Student: Which surface of the target does this binder cover?

Tutor: It covers a patch of strands and adjoining loops on a galectin from a laurasiatherian mammal, where hydrophobic side chains lie among polar and charged ones. The structures and outcomes are all computed predictions, so experiments might show something different.

Student: The target sequence is: VLYTWHVSLSIGSSVTIRGKPAISFSKNPEMQVDFHTGTDENSDVAFHFQVYFGISVKINNRQNGSWNCDVASSGMPFVDGQPFELHISVLQNEYQVTVNGQKYYSLAHRLPPQSVKFVQVWRDVSLSSVCVCRGM

The starting minibinder, 90 residues long, is: SLLSRYEEFLNSLFALLEEYGVSVSLSRQRAEEIRGQELPTPEQYEEVAFRARFFGRQSPAAQDPEYRRRLERAERELEELERAAREARQ

Co-folded model of the target and the binder:
């Protein structure tokens, strides 16, 4: 399922995504969250959060058609069959990712957060809500 | 079948987008991944179609009236497929 929001992000903004995996982890579900900076599928991605549920999480960005960070994050903060809250805060120097109230990872800005035009969440998820909030 | 209808629709949509210079290389790659699965689903293809349609609507090509008319027709076809998929699930 594909979810898309046109957004305007600045320091202090946040994106809160509430949902659940659409199918059992045994069937290898995925979730992808992309902050796109342009109107082309190949546009730069300021923030990329790829979940292979029960397996691994990748956090990255894409500039000029190339992925810049290849470090997989450790741990699997998502639980089979359980709803989740994914909170992405736009801080001065980084995106801070919190899963179910626990700080999980931070990705340094390599593209200005103000360049983000829309947020997409897609693959094997069922979302109950998304809030794109200004912090101040 | 619903799967073959989605495959035919995606081929037609991608051809339209490519004709007007809209990039679909990542979308084609995803569709090929789905086709290679043991048990692909209509929902997986539908996801690709919605995403490609979204970028098609955001493209500067959408300033061309003929492109807009053809894309709108494709959107109506996609809505019909979505209804068929929902009905098949009861």
């Amino acid at each position: 399922v594909l979810y898309t929001w046109h957004v305007s992000l600045s320091i202090g903004s946040s994106v809160t995504i509430r949902g659940k995996p659409a199918i059992s982890f045994s069937k290898n579900p995925e979730m992808q969250v992309d902050f796109h900076t342009g109107t082309d599928e190949n546009s730069d991605v300021a923030f990329h959060f790829q979940v292979y549920f029960g397996i691994s999480v990748k956090i990255n960005n894409r500039q000029n058609g190339s992925w810049n960070c290849d470090v997989a994050s450790s741990g699997m903060p998502f639980v089979d069959g359980q709803p989740f809250e994914l909170h992405i805060s736009v801080l001065q120097n980084e995106y801070q990712v919190t899963v179910n109230g626990q700080k999980y990872y931070s990705l340094a800005h390599r593209l200005p957060p103000q360049s983000v035009k829309f947020v997409q969440v897609w693959r094997d998820v069922s979302l109950s809500s998304v809030c794109v909030c200004r912090g101040m | 079948s619903l799967l073959s209808r989605y495959e035919e629709f995606l081929n037609s949509l991608f051809a339209l987008l490519e004709e007007y210079g809209v990039s679909v290389s990542l979308s084609r790659q995803r569709a090929e991944e789905i086709r290679g699965q043991e048990l692909p689903t209509p929902e997986q293809y539908e996801e690709v179609a919605f995403r490609a349609r979204f970028f098609g609507r955001q493209s500067p090509a959408a300033q061309d009236p003929e492109y807009r008319r053809r894309l709108e027709r494709a959107e109506r076809e996609l809505e019909e497929l979505e209804r068929a998929a929902r009905e098949a699930r009861q």

Does the binder bind the target better with Gln58→Tyr?

Tutor: No, it is predicted to bind far worse. Gln58, in helix 3, rests against target Thr39. The mutant cannot be placed reliably, perhaps because the ring fits poorly there. The start remains our reference, the best design so far, on which each mutant is built.

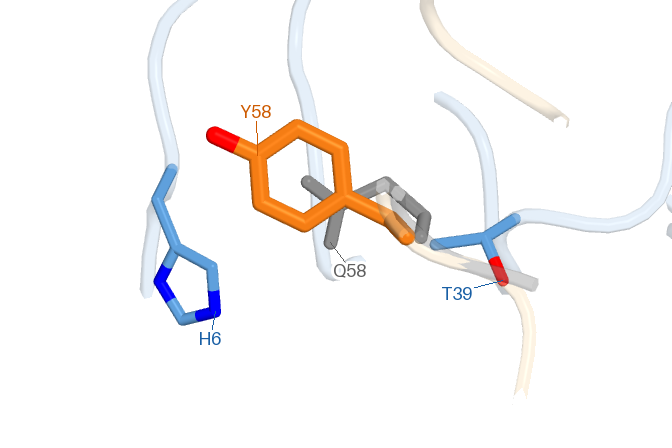
Gln58→Tyr near target His6 and Thr39, with the old side chain gray, the new one orange and target residues blue. Throughout, dashed lines are the polar contacts of just the one model drawn; the text counts only contacts that most of the models share.

Student: Can you tell me whether Val24→His improves or worsens binding?

Tutor: It greatly worsens predicted binding. Val24, in a binder loop, only grazes target Glu41, and the mutant has no dependable bound structure. So faint a contact doesn't explain the loss.

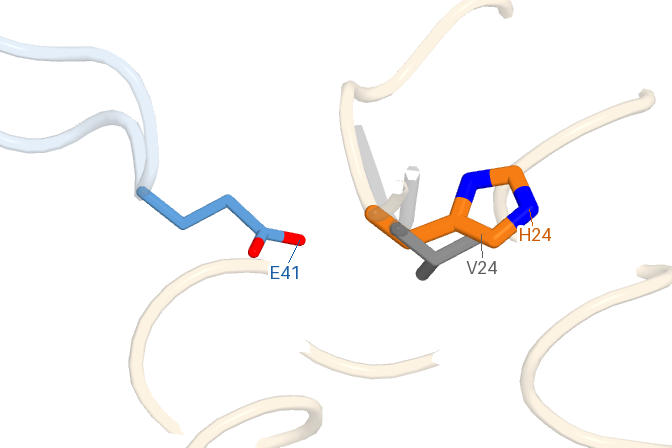
Val24→His beside target Glu41.

Student: Should Gln58→Ser go into the affinity-maturation round?

Tutor: No; it seems to undermine binding in the model. Serine may be too short to reach target Thr39 as glutamine does, though the mutant's placement is uncertain.

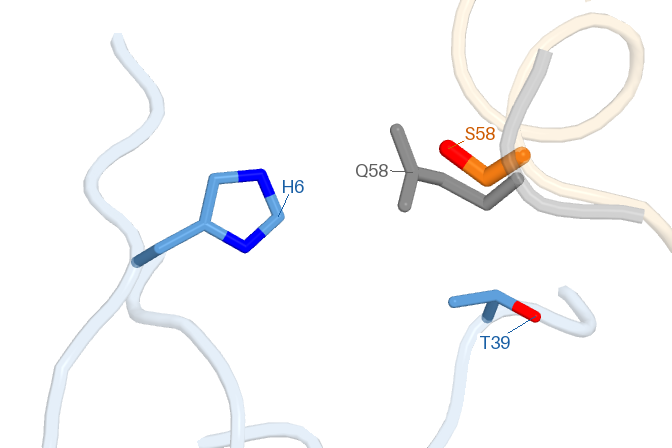
Gln58→Ser with target His6 and Thr39.

Student: Would Arg51→Glu be a step backward?

Tutor: Yes, predicted binding worsens sharply. From helix 3, Arg51 lies against target Leu2 and Trp122 and hydrogen-bonds to target His36 and Gln120. No convincing complex emerges with glutamate, which is shorter and may be repelled by target Asp34 and Glu41.

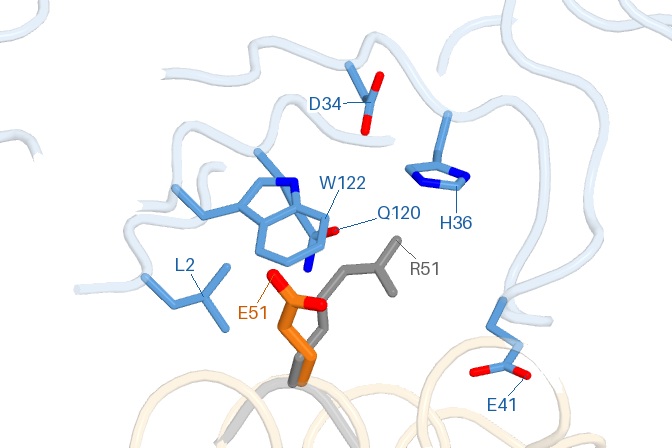
Arg51→Glu overlaid on the reference pose, with target Leu2, Asp34, His36, Glu41, Gln120 and Trp122.

Student: Does the binder do better with Ser23→Asn?

Tutor: No, it is predicted to bind about the same. Either small polar residue hydrogen-bonds from this loop to target Asn42. Binder Arg51 gains a salt bridge to target Glu41, but the mutation isn't kept.

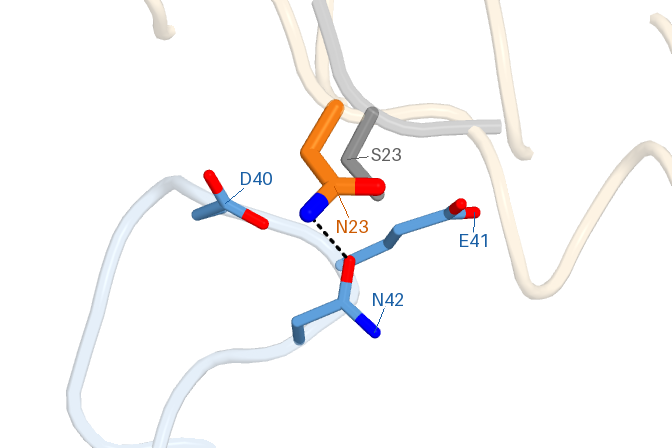
Ser23→Asn beside target Asp40, Glu41 and Asn42.

Student: Does Glu47→Ser improve or worsen binding?

Tutor: It improves predicted binding and becomes the reference. Glu47, in helix 3, hydrogen-bonds to the target backbone at Val1 and Arg123 and touches target Trp122. Serine gives up only the Arg123 bond and nestles against Val1. Binder Arg30 gains a salt bridge to target Glu30 and contact with Arg123, while binder Phe50 meets target Leu2. Removing a nearby acid may free Arg30 to engage the target.

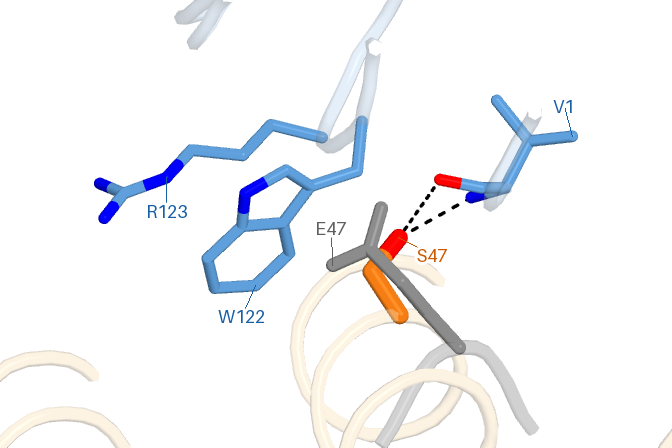
Glu47→Ser with target Val1, Trp122 and Arg123.

Student: Should Leu26→Gln go into the maturation round?

Tutor: Yes; it is predicted to boost binding, and the reference takes it on. Leu26, in helix 2, leans on target Glu41 and Asn42, its backbone hydrogen-bonding to Glu41. Glutamine keeps the Glu41 contacts and adds hydrogen bonds to that residue's backbone and to Asn42, so an amide apparently suits this polar loop. Binder Arg51 also gains a salt bridge to Glu41 and settles against target Gln120.

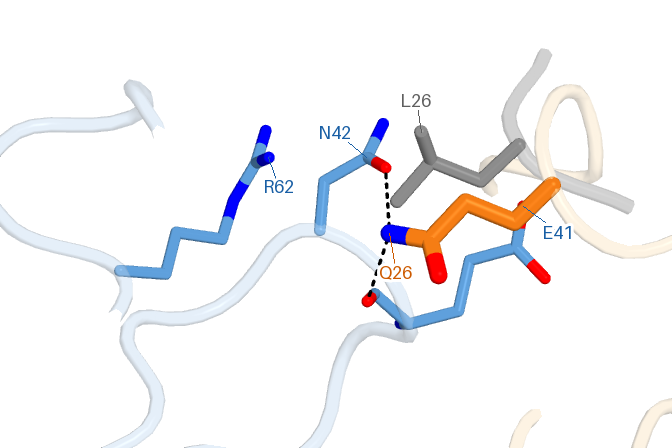
Leu26→Gln near target Glu41, Asn42 and Arg62.

Student: Would Ser47→Glu be a step backward?

Tutor: Yes, a large one in predicted binding. Serine here touches only target Val1. Glutamate adds hydrogen bonds to the target backbone at Val1 and Arg123 and contact with target Trp122, but binder Arg30 loses its salt bridge to target Glu30 and its hold on Trp122 and Arg123. That loss seems to outweigh the local gains.

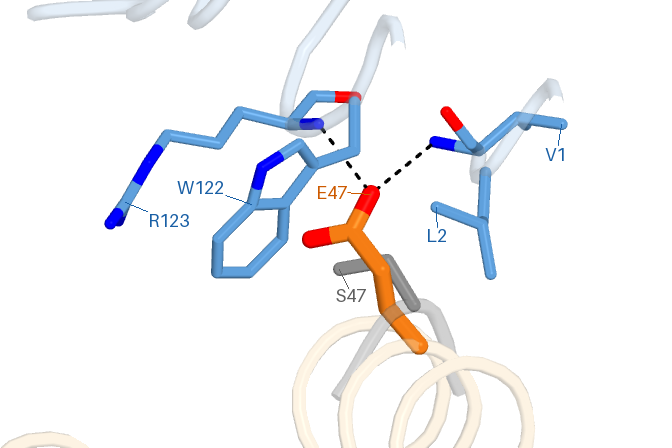
Ser47→Glu among target Val1, Leu2, Trp122 and Arg123.

Student: Is binding better with Gln58→Lys?

Tutor: No, the prediction is worse. Lysine touches target Thr39 as glutamine does, and binder Phe55 even gains contact with target Gln120, so the contacts don't account for the drop.

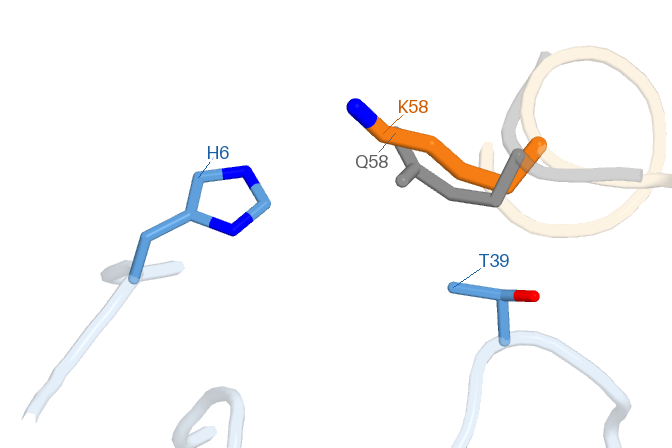
Gln58→Lys near target His6 and Thr39.

Student: Can you tell me whether Gln37→Arg helps or hurts?

Tutor: It helps predicted binding and is carried into the reference. Gln37, in a binder loop, has no lasting contact with the target. Arginine hydrogen-bonds to the target backbone at Lys27 and Asn28, lies along Asn28 and forms a salt bridge with target Glu30. Its length and positive charge probably let it extend the interface.

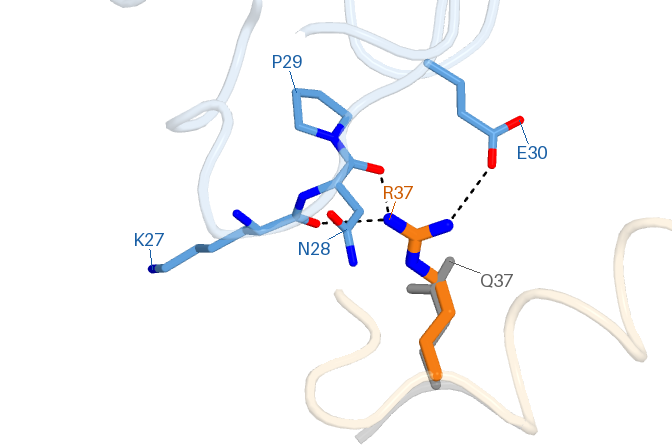
Gln37→Arg with target Lys27, Asn28, Pro29 and Glu30.

Student: Does Phe54→Asp belong in the maturation round?

Tutor: No; it is expected to weaken binding. The Phe54 ring, on helix 3, covers target Thr4 and Phe118, whereas aspartate merely brushes target Leu2 and Thr4. A small charged group is probably a poor partner for this largely nonpolar patch. Binder Ser23 also shifts its hydrogen bond from target Asp40 to Glu41.

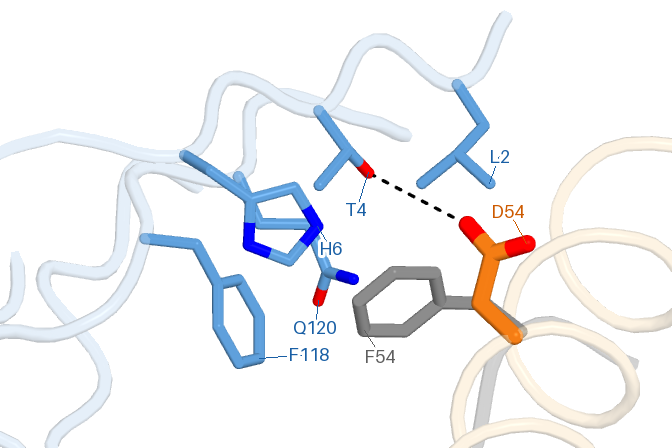
Phe54→Asp near target Leu2, Thr4 and Phe118.

Student: Would Arg51→Glu set the present reference back?

Tutor: Yes, modelled binding falls steeply. Arg51 now contacts target Leu2, Gln120 and Trp122 and pairs with target Glu41. The mutant again lacks a trustworthy placement, plausibly because acid would face acid.

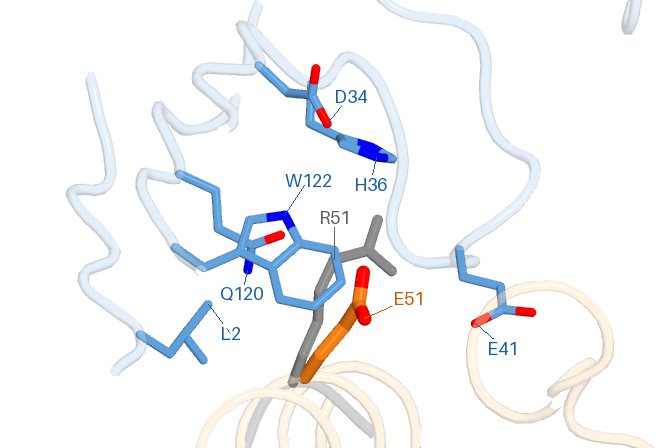
Arg51→Glu overlaid on the reference pose, with target Leu2, Glu41, Gln120 and Trp122.

Student: Does the binder bind better with Gln44→Lys?

Tutor: No, far worse in the prediction. Gln44, in helix 3, sits against target Asp124 and hydrogen-bonds to it. Lysine makes a salt bridge instead, but binder Arg37 loses its bond to the backbone of target Lys27 and its close fit against target Asn28. The new charge pair apparently cannot compensate.

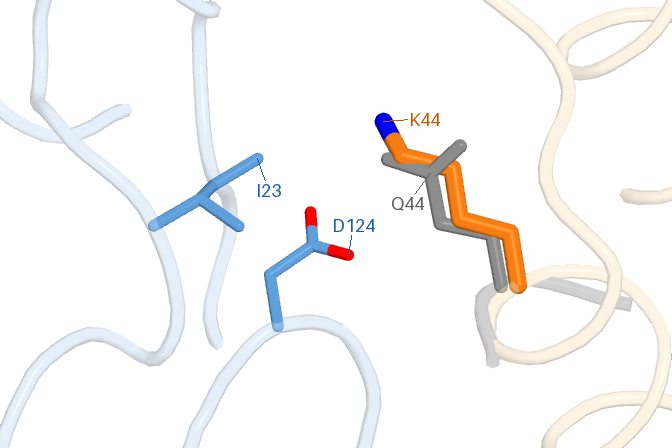
Gln44→Lys beside target Ile23 and Asp124.

Student: Does Phe54→Tyr improve or worsen binding?

Tutor: Neither; it looks neutral in the model. Both rings cover target Thr4 and Phe118. The hydroxyl adds a hydrogen bond to target His6, perhaps worth no more than one to water. Phe54 stays.

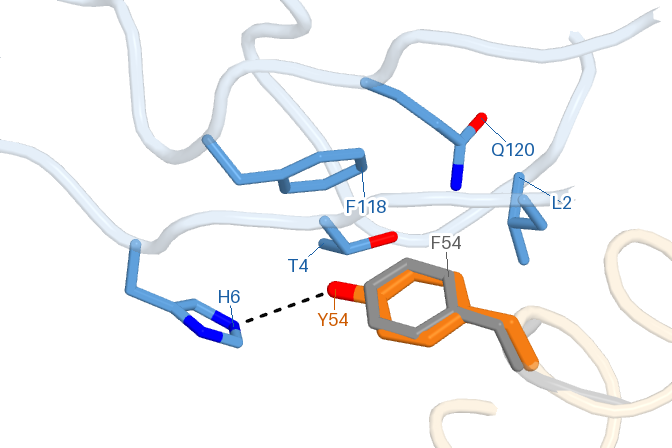
Phe54→Tyr with target Thr4, His6 and Phe118.

Student: Should Arg51→Met go into the maturation round?

Tutor: No; it severely undermines predicted binding. Methionine still lies against target Leu2, Gln120 and Trp122, but lacks the salt bridge to target Glu41 and the hydrogen bond to Gln120. Binder Ser23 switches from target Asp40 to Glu41, binder Gln26 reaches target Arg62, and binder Arg30 and Arg37 lose some packing. Nonpolar contact alone seems insufficient here.

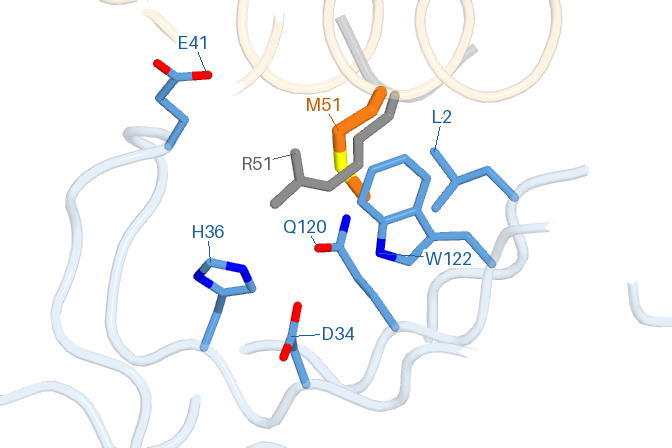
Arg51→Met among target Leu2, Glu41, Gln120 and Trp122.

Student: With Arg37 in the binder, would Ser47→Glu be a step backward?

Tutor: Yes, computed binding is much worse. Beyond serine's contact with target Val1, glutamate bonds to that residue's backbone and touches target Trp122. However, binder Arg30 loses its salt bridge to target Glu30, and Arg37 its bonds to the target backbone at Lys27 and Asn28. The acid may unsettle both arginines.

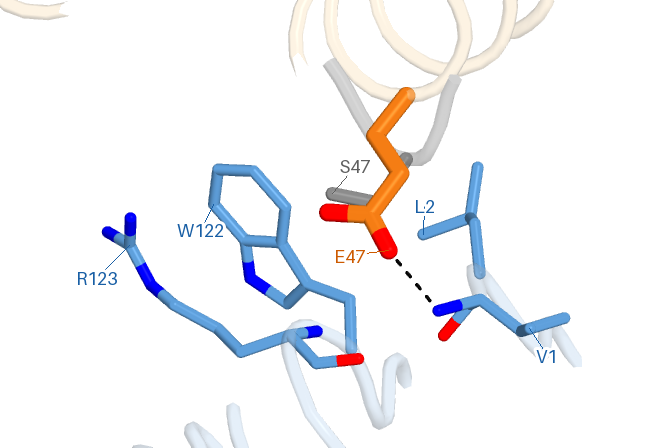
Ser47→Glu near target Val1, Trp122 and Arg123.

Student: Is binding better with Phe55→Asn?

Tutor: No, it is predicted to be far worse. Phe55, in helix 3, fits among target His36, Thr39, Asp40, Glu41 and Phe118. The mutant finds no reliable position, probably because a small amide cannot fill that space.

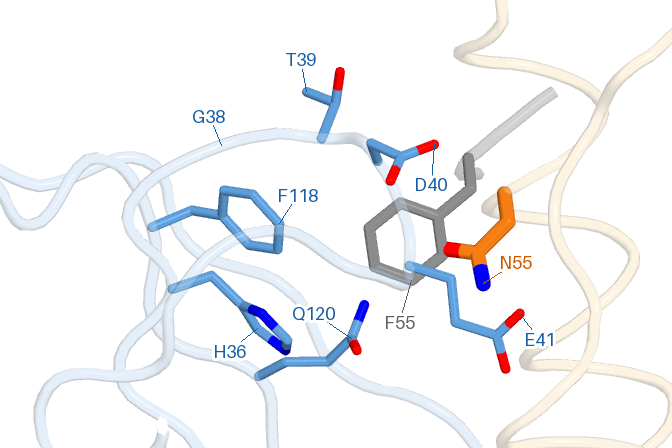
Phe55→Asn among target His36, Thr39, Asp40, Glu41 and Phe118.

Student: Which design ranks best overall?

Tutor: The one carrying Leu26→Gln + Gln37→Arg + Glu47→Ser, which has a confidently modelled interface and is predicted to bind far better than the start.

Its sequence is: SLLSRYEEFLNSLFALLEEYGVSVSQSRQRAEEIRGRELPTPEQYESVAFRARFFGRQSPAAQDPEYRRRLERAERELEELERAAREARQ

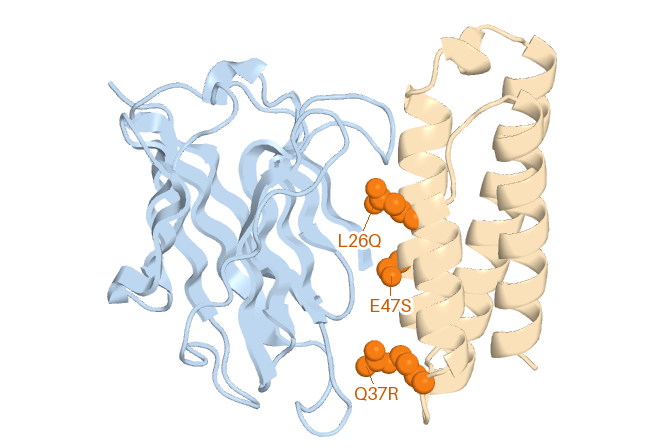
The final complex, with the target pale blue, the binder pale orange and side chains that differ from the start as orange spheres.

Student: So what does this target want from a binder?

Tutor: Over the strands, the predictions favor arginine at binder position 51, combining packing with a salt bridge to target Glu41, alongside phenylalanine at 55 and either phenylalanine or tyrosine at 54.

At the target's loops, they favor polar side chains: binder Gln26 facing target Glu41 and Asn42, binder Arg37 reaching target Glu30, and binder Gln44 and Gln58 against target Asp124 and Thr39. Serine at binder position 47 seems to leave Arg30 free to pair with target Glu30, and position 23 accepts serine or asparagine.

In the binder, they disfavor acids at 47, 51 and 54, methionine at 51, asparagine at 55, histidine at 24, lysine at 44, and tyrosine, serine or lysine at 58. They also caution against gaining a local contact at the expense of those the binder's arginines already make.